How can a binder grip a surface that mixes oily patches with many charges? This site on elongation factor 1-beta from Archaeoglobus fulgidus poses that problem: its strands and loops expose hydrophobic side chains among acidic and basic ones, and covering a charge costs energy unless a partner replaces the displaced water.

Target sequence: MGSVMMKIRVMPSDVDVDLNEVLEKIKNIQMEGVEIRDSAIQPIAFGLKAIVLMAVMPDMEGIGDRYIEEIGKIEGVESVEIEDMELL

Starting nanobody (VHH): ELQLVESGGGLVQAGGSLTVSCAASGFTLSRNFVGWSRQAPGKERELVAAIKIGGKAFYADTVKGRFTISRDNAKNTLYLQMNSLKPEDTAMYYCAKDRWTYDGSSWYWGQGTQVTVSG

Predicted starting complex, target first:
């Protein structure tokens, strides 16, 4: 039974969203076996920035989608995108 | 496959108006951060306008108040309405789509459409 590493981008709804607060809420999501290995704030354009994450979780069907859904529920989050998934 | 095809460029007199268009395929414009960049000869490419999923538009200071970005979701087409054109607006105009990796943000661009403003 392996793990998956997901690279995720969290796009805020506006430039004035406090991304540090959003990141704190992401870290507080209660999901079995999900761990954030790295995160950063990534500038995009016109003062807009996003959160990028490396998250590790069990290689189980549906866990990644549920994690993405939970992130999307956070106030100030407009979209959640996955760049890549790697088996570990 | 992702494609961005610009059209509508041409020669226009200073003070005039022009609309450029970008037909997008392989993705949905309204679900992406998209925009317009331009590059004049000997200058760096600059992003001049962008519109994100929620419809909020952003503009460079050099075009603010003169240019308007919009999209037609039914045609999956992005527009840039350019008013009060100046010779300094002469450039190749590219449709742009946000592209990212964990290590950085970048943009996909089309082939461009030439806008020439004569004074």
């Amino acid at each position: 039974m392996g793990s998956v590493m997901m690279k995720i981008r969290v796009m805020p709804s506006d430039v004035d969203v406090d991304l540090n607060e959003v990141l704190e809420k992401i870290k507080n999501i209660q999901m079995e076996g999900v761990e954030i290995r790295d995160s950063a704030i990534q500038p995009i354009a016109f003062g807009l920035k996003a959160i990028v994450l490396m998250a590790v979780m069990p290689d189980m069907e549906g866990i990644g989608d549920r994690y993405i859904e939970e992130i999307g529920k956070i106030e100030g989050v407009e979209s959640v995108e996955i760049e890549d998934m790697e088996l570990l | 496959e992702l494609q961005l095809v610009e059209s509508g460029g041409g020669l226009v007199q200073a003070g005039g108006s022009l609309t450029v268009s970008c037909a997008a395929s392989g993705f949905t414009l309204s679900r992406n951060f998209v925009g317009w960049s331009r590059q004049a000869p000997g200058k760096e490419r600059e992003l001049v306008a962008a519109i994100k999923i929620g419809g909020k538009a952003f503009y460079a200071d050099t075009v603010k108040g003169r240019f308007t970005i919009s999209r037609d979701n039914a045609k999956n087409t992005l527009y840039l309405q350019m008013n009060s054109l100046k010779p300094e607006d002469t450039a190749m105009y590219y449709c742009a789509k946000d592209r990212w990796t964990y290590d950085g943000s970048s943009w996909y661009w089309g082939q461009g459409t030439q806008v020439t403003v004569s004074g």

Every structure here is a model, and every verdict on binding is predicted from it rather than measured. Numbering runs sequentially along each chain, without an antibody scheme. Substitutions are always in the binder, and each step is compared with the parent sequence, the best design so far.

## Step 1: Y102F+S105W

In CDR3, Y102 lies against target K7, V52, L53 and M54 and hydrogen-bonds to D38, while S105 touches target Q42. What does Y102F+S105W do?

Prediction: The modelled interface deteriorates. F102 loses the D38 bond, W105 reaches target R9 and I44, and contacts shift elsewhere. Either the missing hydroxyl or the added bulk could be responsible.

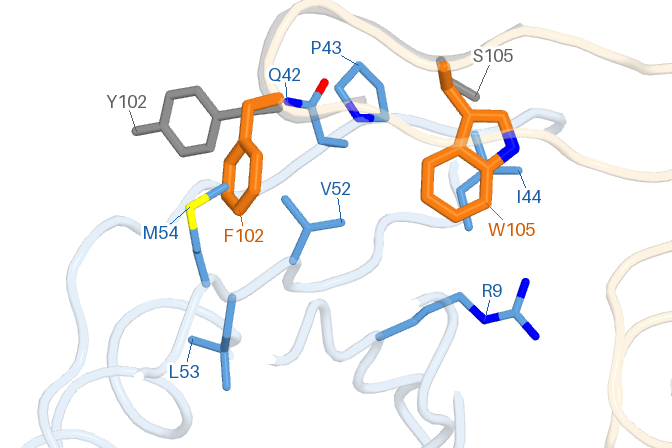
Y102F+S105W near target Q42, I44 and M54, with the old binder overlaid on the new pose (old side chains gray, new orange, target blue). Each close-up shows one of several predicted models, with close polar atoms joined by dashes; the text goes by what most predictions agree on, which may be fewer bonds.

## Step 2: I53V

CDR2 residue I53 rests against target E78. Does trimming one carbon with I53V matter?

Prediction: The interface is essentially unchanged, and the parent sequence stays. V53 only grazes target E78 and S79, suggesting that the extra carbon contributes little.

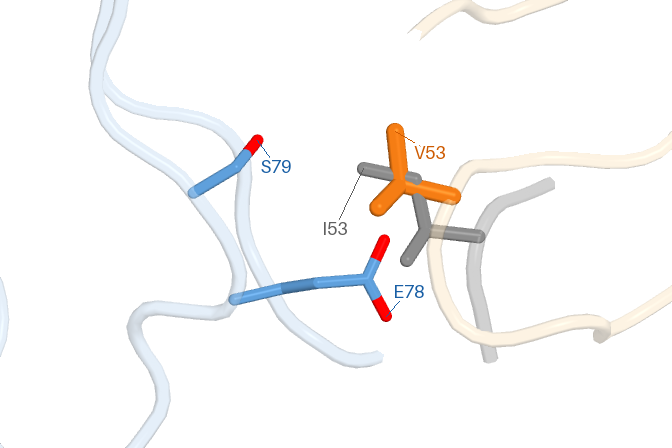
I53V beside target E78 and S79.

## Step 3: W100H

W100 in CDR3 covers target I8, R9, V52, E81 and E83, hydrogen-bonding to E81. How does the smaller ring of W100H fare?

Prediction: The interface deteriorates. H100 turns to target Q42, P43 and I44, leaving a patch that probably needs tryptophan's broad face.

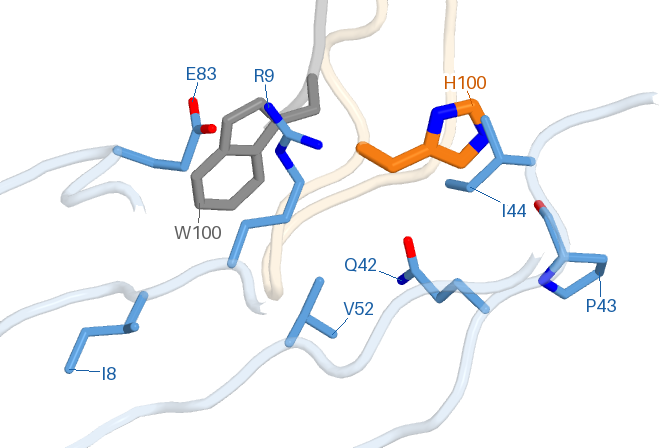
W100H among target R9, Q42, I44 and V52.

## Step 4: K52M

In CDR2, K52 forms a salt bridge with target E78 and a hydrogen bond to the S13 backbone. What happens when K52M removes its charge?

Prediction: The modelled interface improves, and K52M joins the parent sequence. M52 nestles against target S13, L48 and E78, while binder I53 gains a backbone bond to E78. Nonpolar packing seems worth more here than the salt bridge.

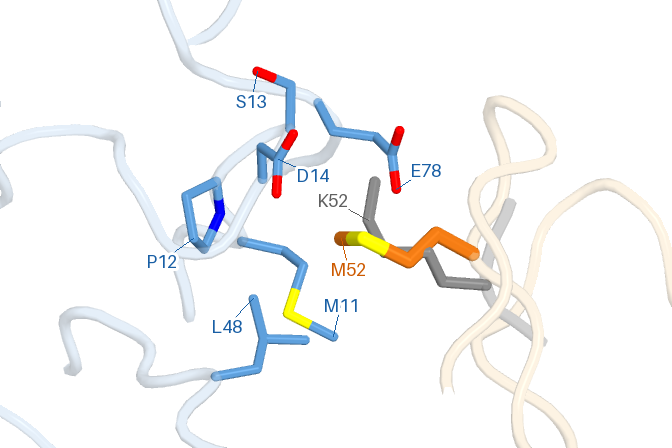
K52M near target S13, L48 and E78.

## Step 5: Y102F+S105T

Y102 hydrogen-bonds to target D38, and S105 meets target Q42. What follows from Y102F+S105T?

Prediction: This pair makes the interface deteriorate. T105 bonds to target Q42 and touches I44, but F102 cannot bond to D38. That loss may outweigh the gains, although neither substitution is isolated.

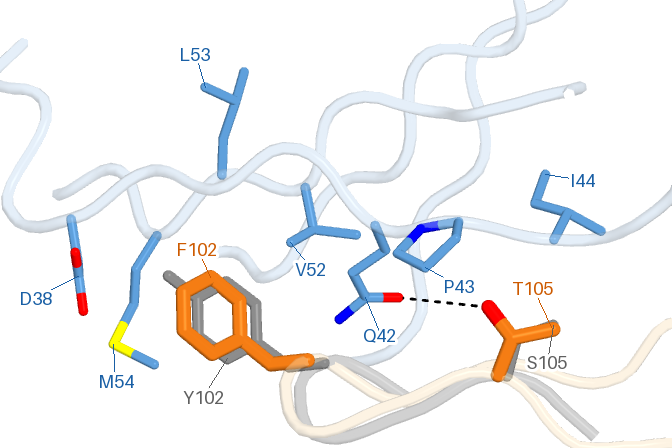
Y102F+S105T with target D38, Q42 and I44.

## Step 6: M52S+I53A

M52 contacts target S13, L48 and E78, and I53 also leans on E78. What if M52S+I53A shortens both?

Prediction: The interface deteriorates. A53 keeps its contact and backbone bond with target E78, whereas S52 loses S13 and L48 and scarcely reaches E78. Lost packing at binder position 52 is the likelier cause.

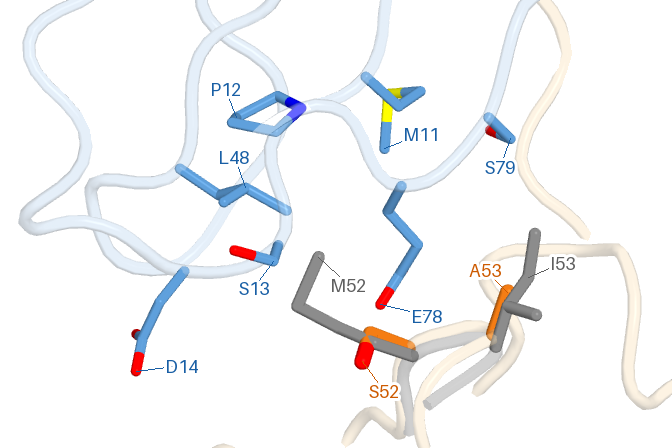
M52S+I53A near target S13, L48 and E78.

## Step 7: W100D

W100 spans target R9 and the acidic E81 and E83. How does the site receive W100D?

Prediction: The modelled interface deteriorates sharply, and no reliable arrangement of the complex emerges, so new contacts cannot be assigned. Plausibly, aspartate both removes a large packing surface and repels the glutamates.

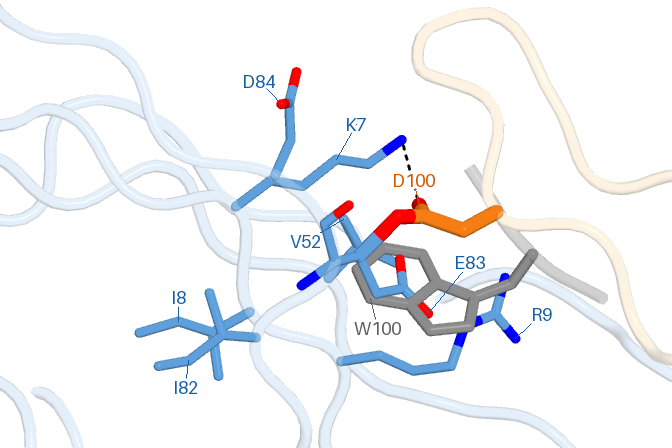
W100D with target I8, R9, V52 and E83.

## Step 8: M52R+F58M

M52 sits against target S13, L48 and E78, while CDR2 residue F58 covers target V15 and F46. What comes of M52R+F58M?

Prediction: The result is a deterioration. R52 bonds to the target S13 backbone and touches L48 but forms no salt bridge with E78, which binder I53 also releases. M58 trades target V15 for L48. Either substitution could be the cause.

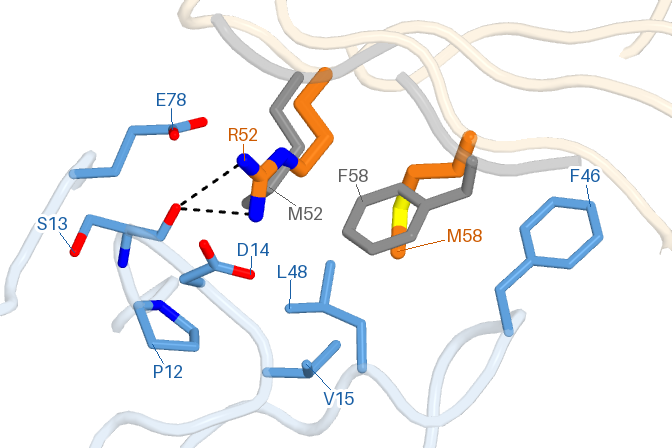
M52R+F58M among target S13, V15, F46 and L48.

## Step 9: I53V+D98N

I53 contacts target E78. In CDR3, D98 forms a salt bridge with target R9 but lies near the like-charged E81. What is the effect of I53V+D98N?

Prediction: The interface improves, and both substitutions carry forward. V53 holds target E78, while neutral N98 hydrogen-bonds to R9. Since I53V alone makes little difference in step 2, relief of repulsion from E81 is the likely explanation.

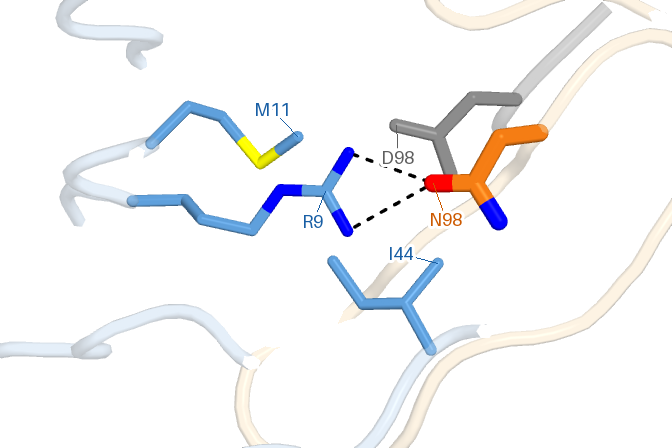
D98N beside target R9, M11 and I44.

## Step 10: T28A+M52L

T28 in CDR1 has no lasting target contact, and M52 touches target S13 and L48. Does T28A+M52L shift the balance?

Prediction: The interface holds level, and neither substitution is kept. A28 remains unengaged, L52 touches target L48, and binder F33 gains target M11. Leucine appears to be a workable stand-in for methionine.

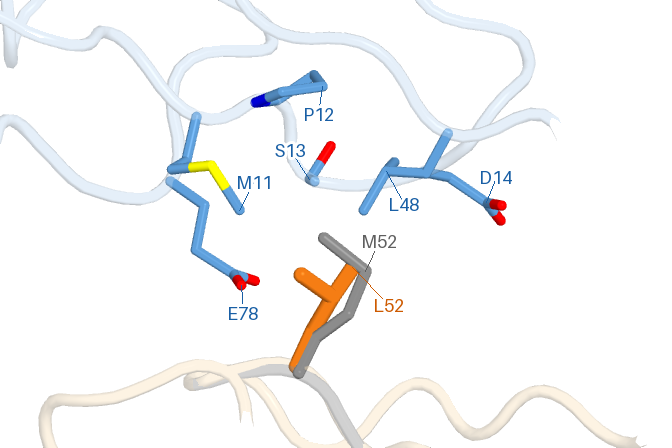
M52L near target M11, S13 and L48.

## Step 11: G54Y

G54 in CDR2 hydrogen-bonds to target E78 through its backbone. What does adding a ring with G54Y do?

Prediction: Little changes, so glycine stays. Y54 retains that bond and adds packing and another hydrogen bond with E78, but the extra contacts bring no evident benefit.

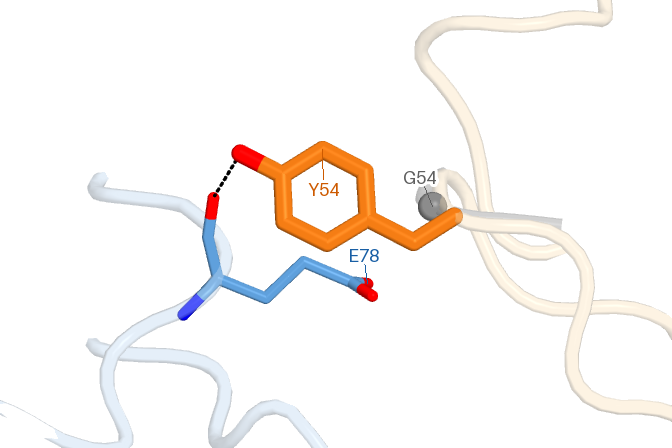
G54Y beside target E78.

## Step 12: G54R

The partner of G54, target E78, is negatively charged. How does the positive charge of G54R fare?

Prediction: The interface stays about the same, as does the choice of parent sequence. R54 keeps the backbone bond and touches E78 without forming a salt bridge. This position seems to work mainly through its backbone.

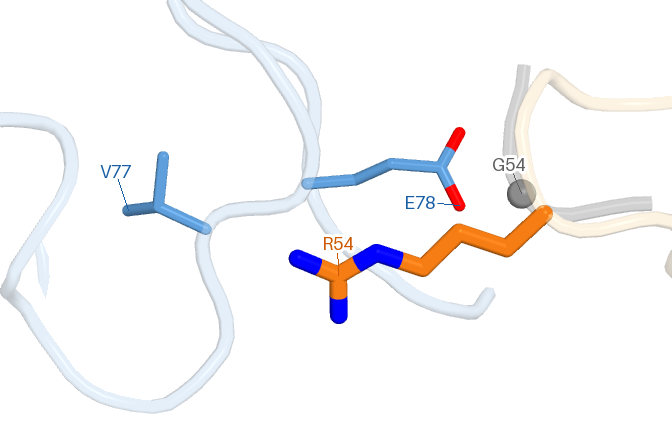
G54R beside target V77 and E78.

## Step 13: Y102F+G104S

Y102 bonds to target D38, S39 and E83, while G104 in CDR3 brushes target Q42. What results from Y102F+G104S?

Prediction: There is no appreciable change, and the pair is set aside. F102 loses those bonds but still covers target V52, L53 and M54, and S104 gains a backbone bond to Q42. Either this compensates, or steps 1 and 5 suffer mostly from changing binder S105.

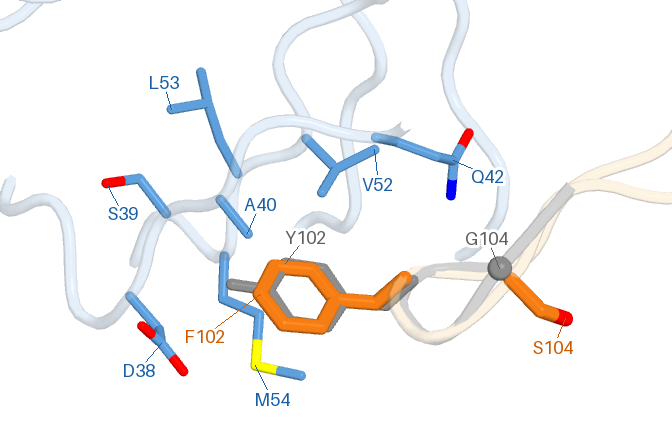
Y102F+G104S with target D38, Q42 and M54.

## Step 14: M52L+R99Q

M52 meets target S13 and L48, whereas CDR3 residue R99 has no stable target partner. What does M52L+R99Q bring?

Prediction: The modelled interface improves slightly, and both enter the parent sequence. L52 keeps both contacts, binder F33 gains target M11, and Q99 stays unengaged. Comparison with step 10 hints at a role for R99Q, but the contacts do not explain it.

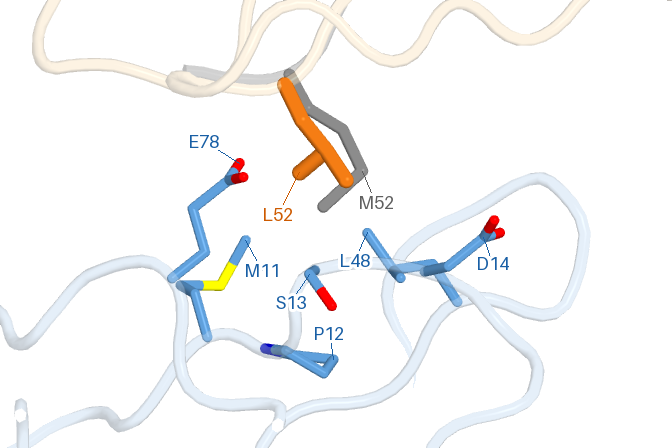
M52L among target M11, S13 and L48.

## Step 15: Y59M+S105Y

Y59 in CDR2 skims target F46, and S105 lies against target Q42 and I44. How does Y59M+S105Y turn out?

Prediction: The interface deteriorates. M59 remains marginal and Y105 adds a bond to the target I44 backbone, but binder V53 loses its backbone bond to E78. Bulk at position 105 may nudge the binder, though Y59M could also contribute.

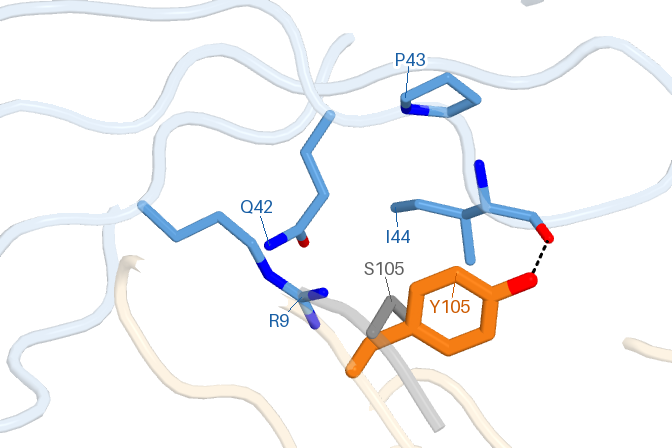
S105Y near target Q42, P43 and I44.

## Step 16: L52H+G104H

L52 touches target S13 and L48, and G104 hardly reaches target Q42. What happens with L52H+G104H?

Prediction: The interface is about as good as before, and the parent sequence stands. H52 adds target M11, E78 and a bond to the P12 backbone, while the H104 backbone bonds to Q42. Losses elsewhere, including the bond from binder V53 to target E78, may cancel these gains.

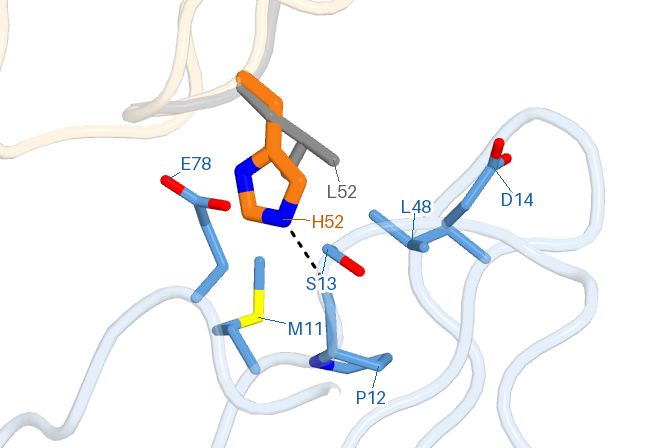
L52H among target M11, P12, S13 and L48.

## What this target wants

The best design carries K52L+I53V+D98N+R99Q, and its confidently modelled interface is greatly improved over the start.

Final sequence: ELQLVESGGGLVQAGGSLTVSCAASGFTLSRNFVGWSRQAPGKERELVAAILVGGKAFYADTVKGRFTISRDNAKNTLYLQMNSLKPEDTAMYYCAKNQWTYDGSSWYWGQGTQVTVSG

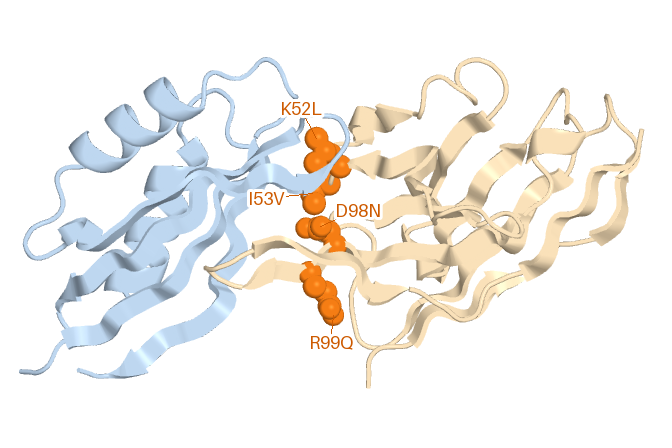
The final complex, with the target pale blue, the binder pale orange and side chains that differ from the start as orange spheres.

The predictions favor two large CDR3 aromatics on the target's strands: W100 across R9, V52 and E81, and Y102 over V52, L53 and M54. Tryptophan is the clearer requirement, since the value of the tyrosine hydroxyl remains unresolved. Binder F33, L47, A50 and F58 cover the hydrophobic surface around target I44, F46 and L48, and K56 pairs with target D14, though none is tested alone.

At binder position 52, the models prefer an uncharged side chain large enough to reach target L48, such as leucine or methionine. At 98, they favor a neutral amide that bonds to target R9 without repelling E81. Binder positions 53 and 54 hold target E78 largely through their backbones and tolerate some variety.

The predictions argue against shrinking W100, especially to an acid, and against a positive or very small residue at 52. Enlarging S105 also looks risky, although it is only tested alongside other substitutions. Added hydrogen bonds and opposite charges do not by themselves raise predicted affinity here.